The starting design is a 74-residue minibinder against the glycolytic enzyme 2,3-diphosphoglycerate-dependent phosphoglycerate mutase.

Target: MDIVIARHAETVFNAAARMQGHLGHTPLTRAGIAQAEAMGAAIGASGVAEGRDLWVSPSGRTQQTAAIVSEHIGRSFFDWQHDKRLLEIDVGAWEGRNYAEIIAEIGPIVDQGRRLFSVQPPQGEWFPAIAARLSEWLAELDPSRPVLAISHGITARVLRGLLVGGEDWHGVAIAPDGPQGTVFHVKDGAETVLHLGSGVHGVKAA

Starting design: RRRRRPRNEEVLEGVNYDEYDVLEFVDEDGDEWVALIRENEEESELRIFRKKDGDTLEEVKKYVYDLDDLRNLL

This is the structural model for those sequences.
Amino acid sequence: MDIVIARHAETVFNAAARMQGHLGHTPLTRAGIAQAEAMGAAIGASGVAEGRDLWVSPSGRTQQTAAIVSEHIGRSFFDWQHDKRLLEIDVGAWEGRNYAEIIAEIGPIVDQGRRLFSVQPPQGEWFPAIAARLSEWLAELDPSRPVLAISHGITARVLRGLLVGGEDWHGVAIAPDGPQGTVFHVKDGAETVLHLGSGVHGVKAA
Amino acid sequence: RRRRRPRNEEVLEGVNYDEYDVLEFVDEDGDEWVALIRENEEESELRIFRKKDGDTLEEVKKYVYDLDDLRNLL
């Protein structure tokens, strides 16, 4: 399997520490647009996108990222295959809420050392379900065809874990975290960083 | 929950409410709570108080999170 995996660029919800999950439209910040431009430039300059099948999560933020990347790699935005199995973790009842507000109400929900949920979102999904939907997507791919996929933070860590391994988290191998805007290249069970993202730079405005 | 100043401008010793967003909520047992939330570029600070007899606030918990751990999660 030869797959380039990118996480969408910074959104206004990232910057505000608000959960987005399955929210359809959480737009990129100015810093997010700059991140997507840098991601596109790095992918384009490497030449790695040539001949790849293009996959994207159907969320607005992943589509915004893909549109910007497309212009850098000389591929049509309309060539991307959309697949719901690439969506972010469904955060259920936590959609749109600030992390601090949820933590104030029910206590800690994030393992800070791992940057992973330690509590399943009510009405949401858990890590085994994410691994299952990604395994189904991977099984449908032609292993001889190289892929470029644009997905989300948690989902990309589970995908990378399926491909190269990682620490066990609730029965699922989870790859290490990376800064927002990072692009990974996985080939023959080995992972490299194609582009190191700048991370989230949100600052609360008065 | 919207952030706003505490009702009745309750003042806890050593706390400047202008620095905090305020969340008030009621749990499943009917107990009333106040959370003070202050965020800057690096940290999210949460101070959790239970309302006791006569609207007295008792601090029960304080959390400090590296904001990057929360913002980069999703």
């Amino acid at each position: 399997m030869d797959i380039v995996i990118a996480r969408h660029a910074e959104t206004v919800f990232n910057a505000a520490a608000r959960m987005q999950g399955h929210l359809g439209h959480t737009p990129l910040t100015r810093a997010g647009i700059a991140q997507a431009e840098a991601m596109g430039a790095a992918i384009g300059a490497s030449g790695v996108a040539e001949g790849r099948d293009l996959w994207v999560s159907p969320s607005g933020r992943t589509q915004q990222t893909a549109a910007i990347v497309s212009e850098h790699i000389g591929r049509s935005f309309f060539d991307w295959q959309h697949d719901k199995r690439l969506l972010e973790i469904d955060v259920g009842a936590w959609e749109g809420r600030n992390y601090a507000e949820i933590i104030a109400e029910i206590g800690p929900i994030v393992d800070q050392g791992r940057r992973l949920f330690s509590v399943q979102p009510p009405q949401g999904e858990w890590f085994p379900a994410i691994a299952a939907r990604l395994s189904e997507w991977l099984a449908e791919l032609d292993p001889s065809r190289p892929v470029l996929a644009i997905s989300h933070g948690i989902t990309a860590r589970v995908l990378r874990g399926l491909l190269v391994g990682g620490e066990d988290w609730h029965g699922v191998a989870i790859a290490p975290d990376g800064p927002q805007g990072t692009v990974f290249h996985v080939k023959d069970g080995a992972e490299t960083v194609l582009h190191l993202g700048s991370g989230v730079h949100g600052v609360k405005a008065a | 929950r919207r952030r706003r100043r505490p009702r009745n401008e309750e003042v806890l010793e050593g706390v400047n409410y202008d620095e905090y967003d305020v969340l008030e909520f009621v749990d499943e047992d009917g107990d009333e709570w106040v959370a003070l939330i202050r965020e800057n570029e690096e940290e999210s600070e949460l101070r959790i108080f239970r309302k006791k007899d006569g609207d007295t606030l008792e601090e029960v918990k304080k959390y400090v999170y590296d904001l990057d751990d929360l913002r980069n999660l999703l």

All structures here are modelled, so every effect on binding is a prediction, not a measurement.

The binder's sheet lies against the target helix around Ala100, Ile103 and Ala104, presenting its own Leu23, Phe25, Ile37, Leu46, Ile48, Tyr63 and Tyr65. Its C-terminal helix passes target Arg115, and the chain ends in a pocket lined by target Arg7, Met19, Glu88 and Phe117.

## Step 1: Leu46 to Ile

Leu46, on the binder's third strand, rests on target Ala100, Ile103 and Ala104. With isoleucine there, the predicted interaction benefits, and the variant becomes the working design.

Ile46 touches the same residues, while the backbone of binder Asp66 gains a hydrogen bond to target Gln112. Beta-branched side chains suit strands, so isoleucine may steady the sheet.

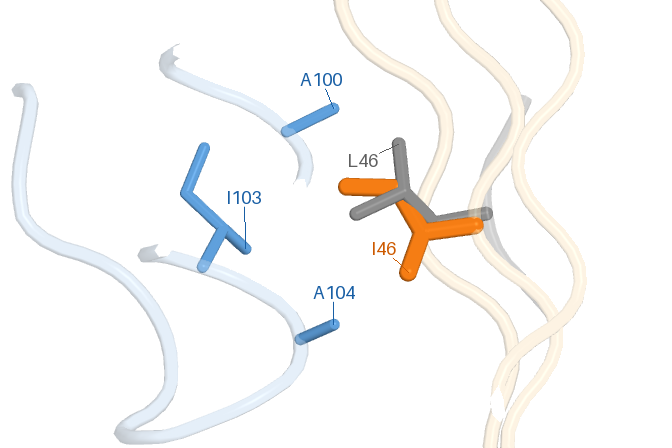
Leu46 to Ile beside target Ala100, Ile103 and Ala104, with the old side chain gray, the new one orange and target residues blue. Dashes in these pictures mark polar contacts in a single prediction; the text follows the consensus of the predictions, so the two can differ.

## Step 2: Asp68 to Glu

Asp68, in the binder's helix, only grazes target Arg115 and the Val200 to Gly202 loop. The glutamate variant is predicted to bind about as well as the working design, which stands.

Glu68 merely brushes Arg115, consistent with a peripheral position.

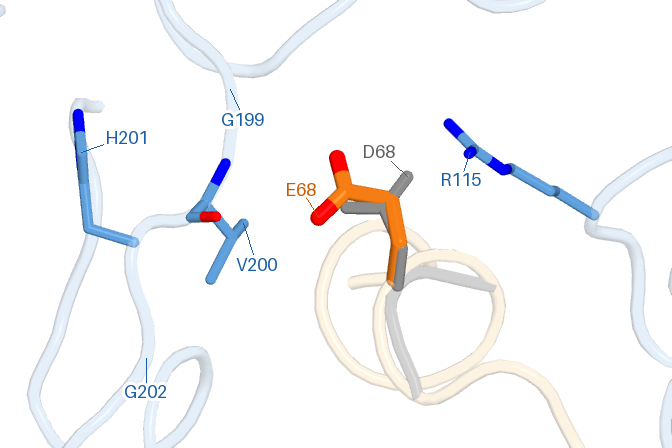
Asp68 to Glu with target Arg115, Val200 and His201.

## Step 3: Leu23 to Arg, Arg71 to Glu

Binder Leu23, on the first strand, now touches target Glu105. In the helix, binder Arg71 contacts target Asn14 and Ala17 and hydrogen-bonds to the Ala15 backbone. Computed binding goes down, and the pair is dropped.

Arg23 and Glu71 form salt bridges with target Glu101 and Lys204, respectively, but the Ala15 bond disappears, as does one between binder Leu74 and target Gln20. Exposed salt bridges may be poor compensation, though neither substitution can be singled out.

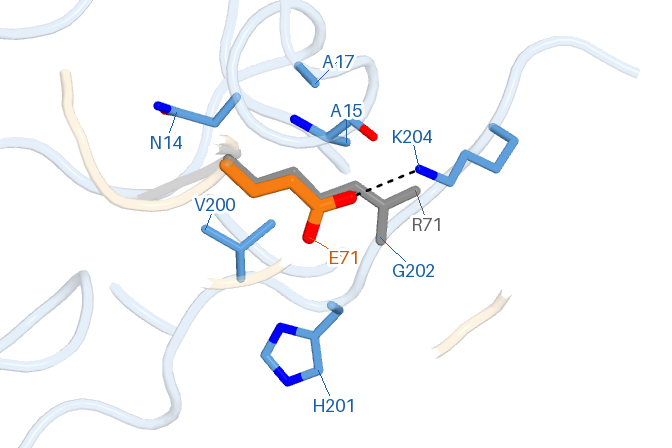
Arg71 to Glu with target Asn14, Ala15, Ala17, Val200 and Lys204.

## Step 4: Arg1 to His, Glu39 to Pro

Binder Arg1 has no lasting partner, while Glu39, on the second strand, hydrogen-bonds to target Asn98. The substitutions weaken predicted affinity and are not kept.

His1 skims target Arg97 and Glu101, and Pro39 loses the Asn98 bond. Proline also lacks a backbone NH and could disturb the strand, making it the likelier cause.

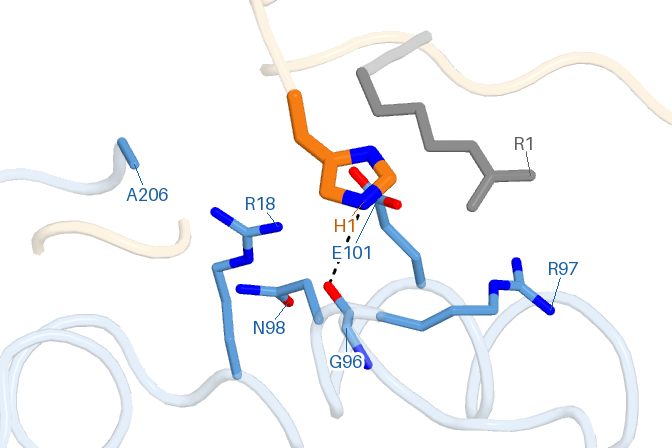
Arg1 to His with target Arg97, Asn98 and Glu101.

## Step 5: Ser44 to Val, Leu74 to Gln

Ser44, on the binder's third strand, lightly touches target Ala100. Terminal Leu74 sits against target Met19, Glu88 and Phe117, its backbone bonded to Arg7 and Gln20. The modelled interaction benefits greatly, and both substitutions enter the working design.

Gln74 hydrogen-bonds to target Tyr99 and the Gln20 and Gly21 backbones, while its own backbone binds Arg7 and Asn14. Binder Arg3 also gains a salt bridge to target Glu101. The amide seems suited to the pocket's polar groups, but Val44, still hardly touching Ala100, could contribute by stiffening its strand.

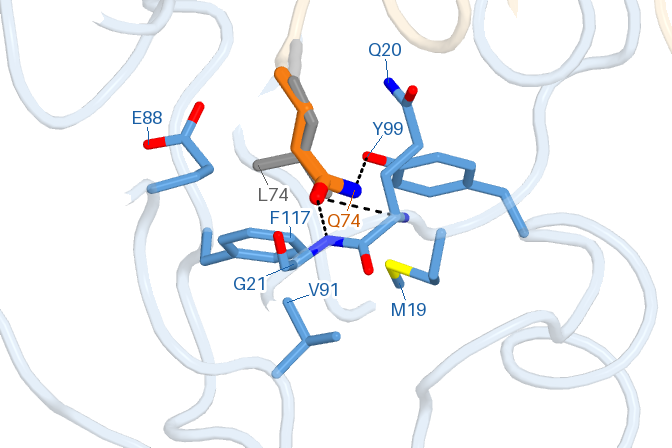
Leu74 to Gln with target Met19, Gln20, Gly21, Tyr99 and Phe117.

## Step 6: Ile48 to Val, Gln74 to Leu

Binder Ile48 leans on target Ala104, and Gln74 holds the polar network just described. The variant is predicted to be about as good a binder as the working design, which is retained.

Val48 still reaches Ala104. Leu74 nestles against target Met19, Glu88 and Phe117 without the hydrogen bonds. That cautions against crediting glutamine alone for step 5: Val44 may matter, or Val48 may offset a loss.

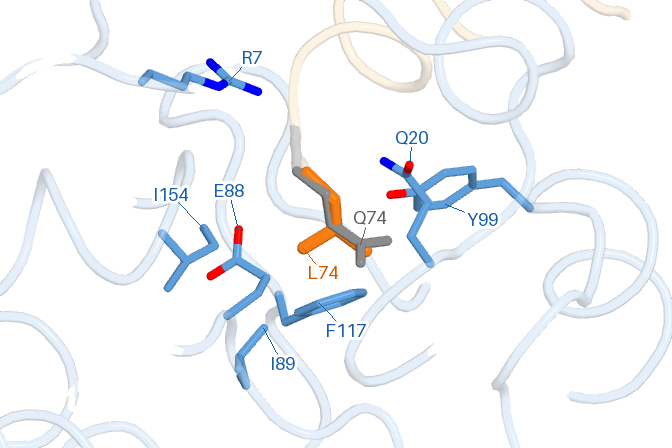
Gln74 to Leu with target Arg7, Gln20, Glu88, Tyr99 and Phe117.

## Step 7: Arg2 to Lys, Ile46 to Gln

Binder Arg2 makes no persistent contact, whereas Ile46 covers target Ala100, Ile103 and Ala104. Predicted binding falls sharply, and the pair is discarded.

Lys2 stays unengaged. Gln46 hydrogen-bonds to the Ala100 backbone but lets go of Ile103. A polar amide on this nonpolar patch is the probable cost.

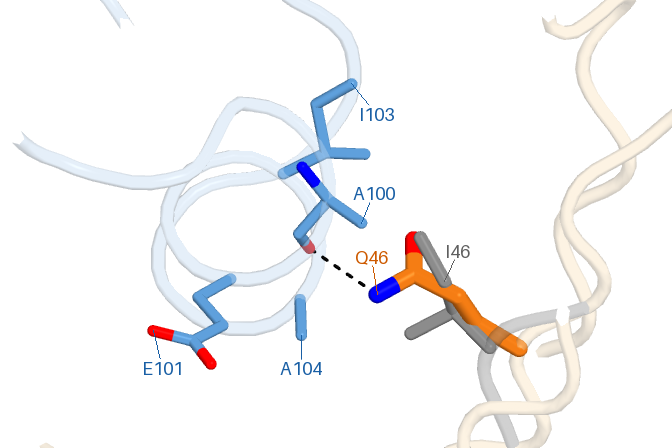
Ile46 to Gln with target Ala100, Ile103 and Ala104.

## Step 8: Ile46 to Leu, Leu70 to Val

Binder Ile46 sits on that same patch, and Leu70, in the helix, meets target Tyr99 and Val110. The substitutions leave predicted affinity about as it is, so the working design stays.

Leu46 loses Ala100 and Val70 loses Val110. Given step 1, one might expect a penalty, and the contacts do not explain its absence.

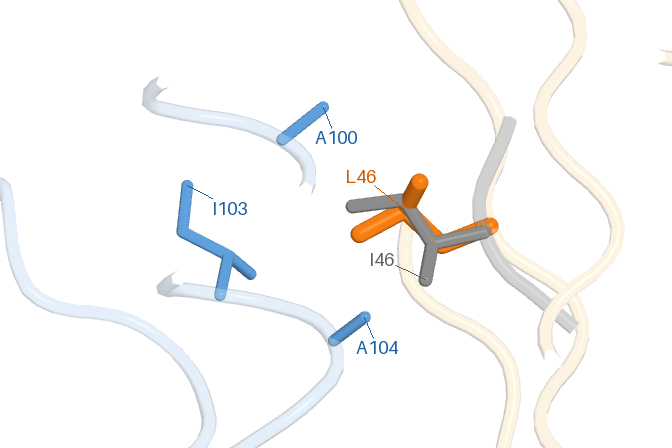
Ile46 to Leu with target Ala100, Ile103 and Ala104.

## Step 9: Leu23 to Tyr

Binder Leu23 currently lies against target Glu101. The computed interaction is essentially unaffected by tyrosine, and leucine stays.

Tyr23 adds hydrogen bonds to target Arg97 and Glu105, while binder Ile37 loses touch with Glu101. Surface hydrogen bonds compete with water, which may explain the lack of gain.

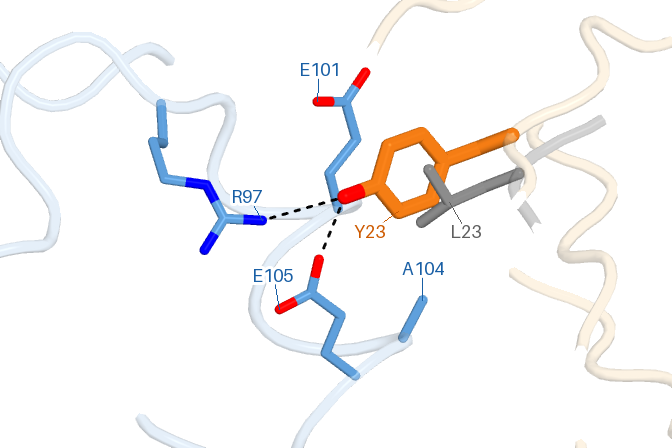
Leu23 to Tyr with target Arg97, Glu101 and Glu105.

## Step 10: Ile46 to Trp, Asp69 to Gln

Binder Ile46 faces the target helix, while Asp69 touches target Gln112 and forms a salt bridge with Arg115. This variant is predicted to be a far worse binder than the working design and is set aside.

It cannot be placed reliably on the target, so its contacts are unknown. Tryptophan is plausibly too bulky, and glutamine removes the charge facing Arg115; either could be responsible.

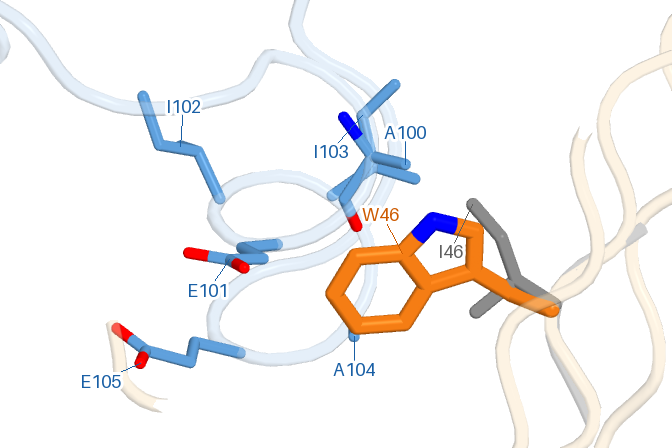
Ile46 to Trp, with the variant laid onto the earlier design's pose, beside target Ala100 through Glu105.

## Step 11: Ile46 to Tyr, Leu70 to Ile

Binder Ile46 spans target Ala100, Ile103 and Ala104, and binder Leu70 bridges target Tyr99 and Val110. Modelled binding drops steeply, and neither substitution is kept.

Tyr46 loses Ala104 and Ile70 loses Val110. Since losing Val110 was tolerated in step 8, suspicion falls on the ring, which may hold the sheet away from the target helix.

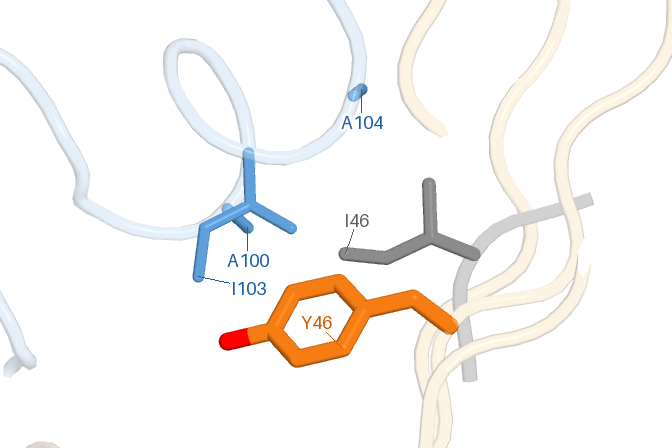
Ile46 to Tyr with target Ala100, Ile103 and Ala104.

## Step 12: Ile37 to Tyr

Ile37, on the binder's second strand, contacts target Ala100 and Glu101. Tyrosine greatly weakens predicted affinity and is rejected.

Tyr37 keeps those neighbours, and binder Glu39 regains target Asn98. However, binder Phe25 comes off target Ala104 and Glu105, and binder Arg3 loses its salt bridge. The larger ring probably displaces nearby parts of the sheet.

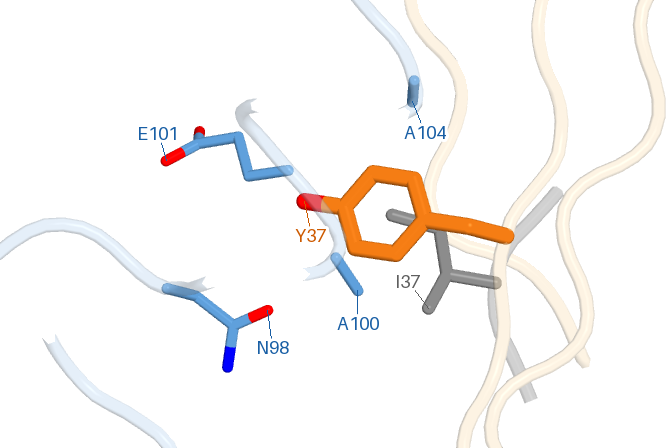
Ile37 to Tyr with target Asn98, Ala100, Glu101 and Ala104.

## Step 13: Asp68 to Glu

In the present working design, Asp68 hydrogen-bonds to target His201. The predicted interaction is again little affected by glutamate, and aspartate remains.

Glu68 trades that bond for a salt bridge with target Arg115, apparently an even exchange.

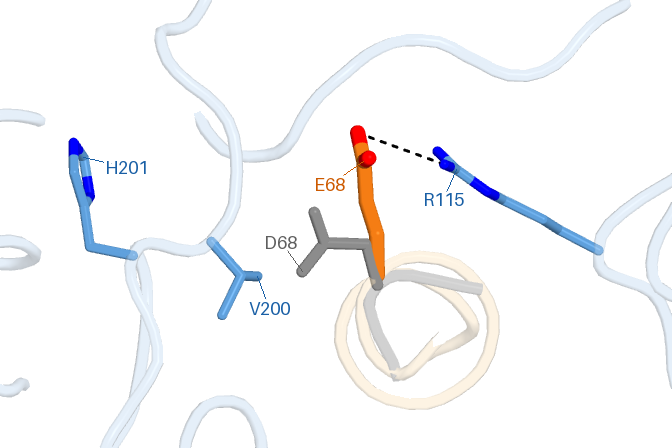
Asp68 to Glu beside target Arg115, Val200 and His201.

## Step 14: Ala35 to Thr, Asp69 to His

Ala35, on the binder's second strand, just reaches target Ala104, and binder Asp69 pairs with target Arg115. The variant is computed to bind far worse than the working design and goes no further.

Thr35 remains marginal, and His69 replaces the salt bridge with a hydrogen bond. Binder Phe25 and Arg3 lose the same contacts as in step 12. Crowding in the sheet, the missing negative charge, or both could account for this.

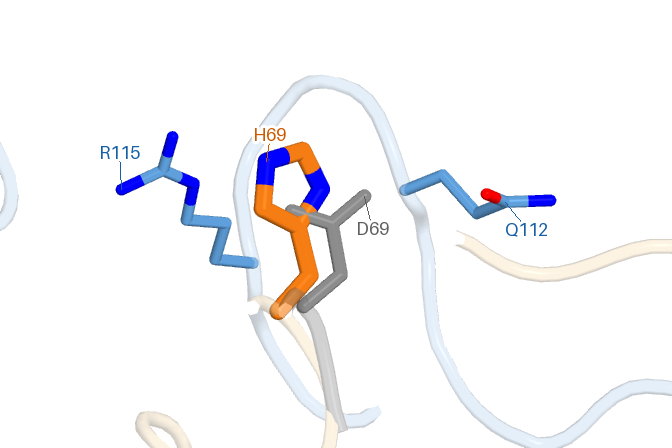
Asp69 to His with target Gln112 and Arg115.

## Step 15: Arg2 to Gln

Arg2, in the binder's N-terminal tail, has no stable hold on the target. Predicted binding stays put, as does the working design.

Gln2 is equally detached, which probably explains the indifference.

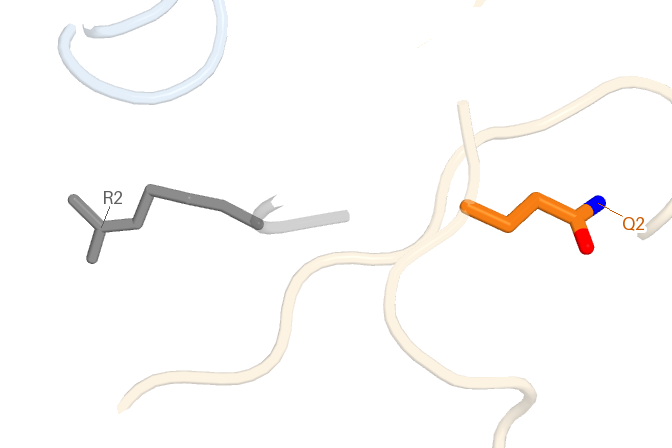
Arg2 to Gln, with the old binder laid onto the new pose and no target residue close enough to draw.

## Step 16: Ile37 to Asn

Binder Ile37 lies over target Ala100 and Glu101. Asparagine weakens the expected affinity, so isoleucine is retained.

Asn37 hydrogen-bonds to the Ala100 backbone but gives up the packing, and binder Arg3 loses its bridge to Glu101. As in step 7, a polar bond seems a poor substitute for nonpolar contact.

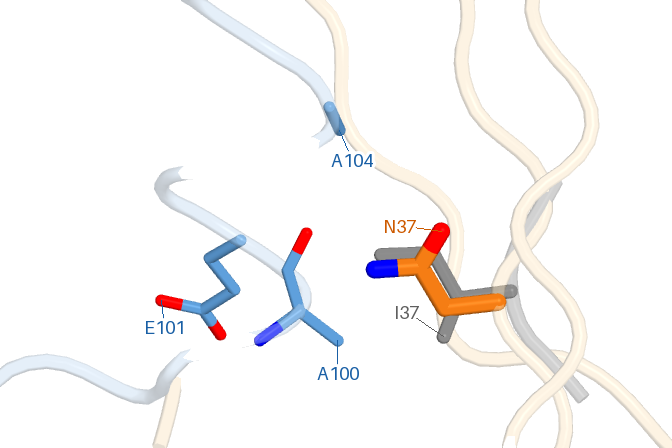
Ile37 to Asn with target Ala100, Glu101 and Ala104.

## The resulting design

The best design overall comes from step 5. It carries Ser44 to Val, Leu46 to Ile and Leu74 to Gln, and is predicted to bind far better than the start, with a confidently modelled interface.

Final design: RRRRRPRNEEVLEGVNYDEYDVLEFVDEDGDEWVALIRENEEEVEIRIFRKKDGDTLEEVKKYVYDLDDLRNLQ

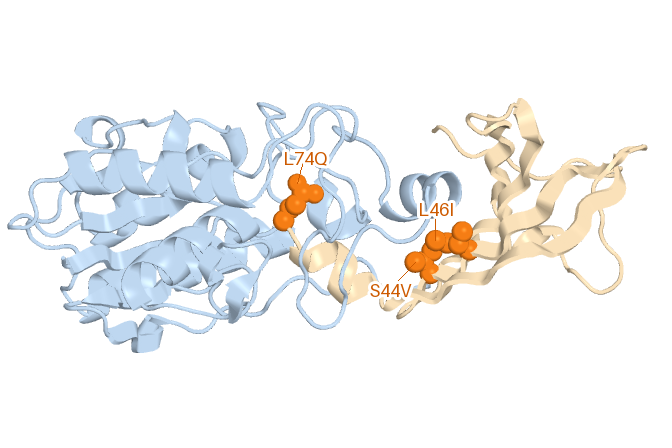
The whole final complex, target pale blue and binder pale orange, with side chains that differ from the start as orange spheres.

Against target Ala100, Ile103 and Ala104, the predictions favor medium-sized aliphatic side chains, especially isoleucine at binder positions 37 and 46, surrounded by Phe25, Ile48, Tyr63 and Tyr65. In the binder's helix they favor keeping Asp69 opposite target Arg115, although it was never changed alone. Binder Leu70 and the unvaried Leu73 supply nonpolar contact around target Tyr99, while the backbone of binder residues 71, 72 and 74 engages target Arg7 and Asn14. Binder Val44 and Gln74 are favored together, though leucine at 74 does comparably alongside Val48.

Binder positions 2, 23 and 68 tolerate the single substitutions tried. The predictions argue against tyrosine or asparagine at 37, and probably against large rings or amides at 46, proline at 39 and charge reversal at 71. They give little reason to trade snug packing on the target helix for an extra hydrogen bond.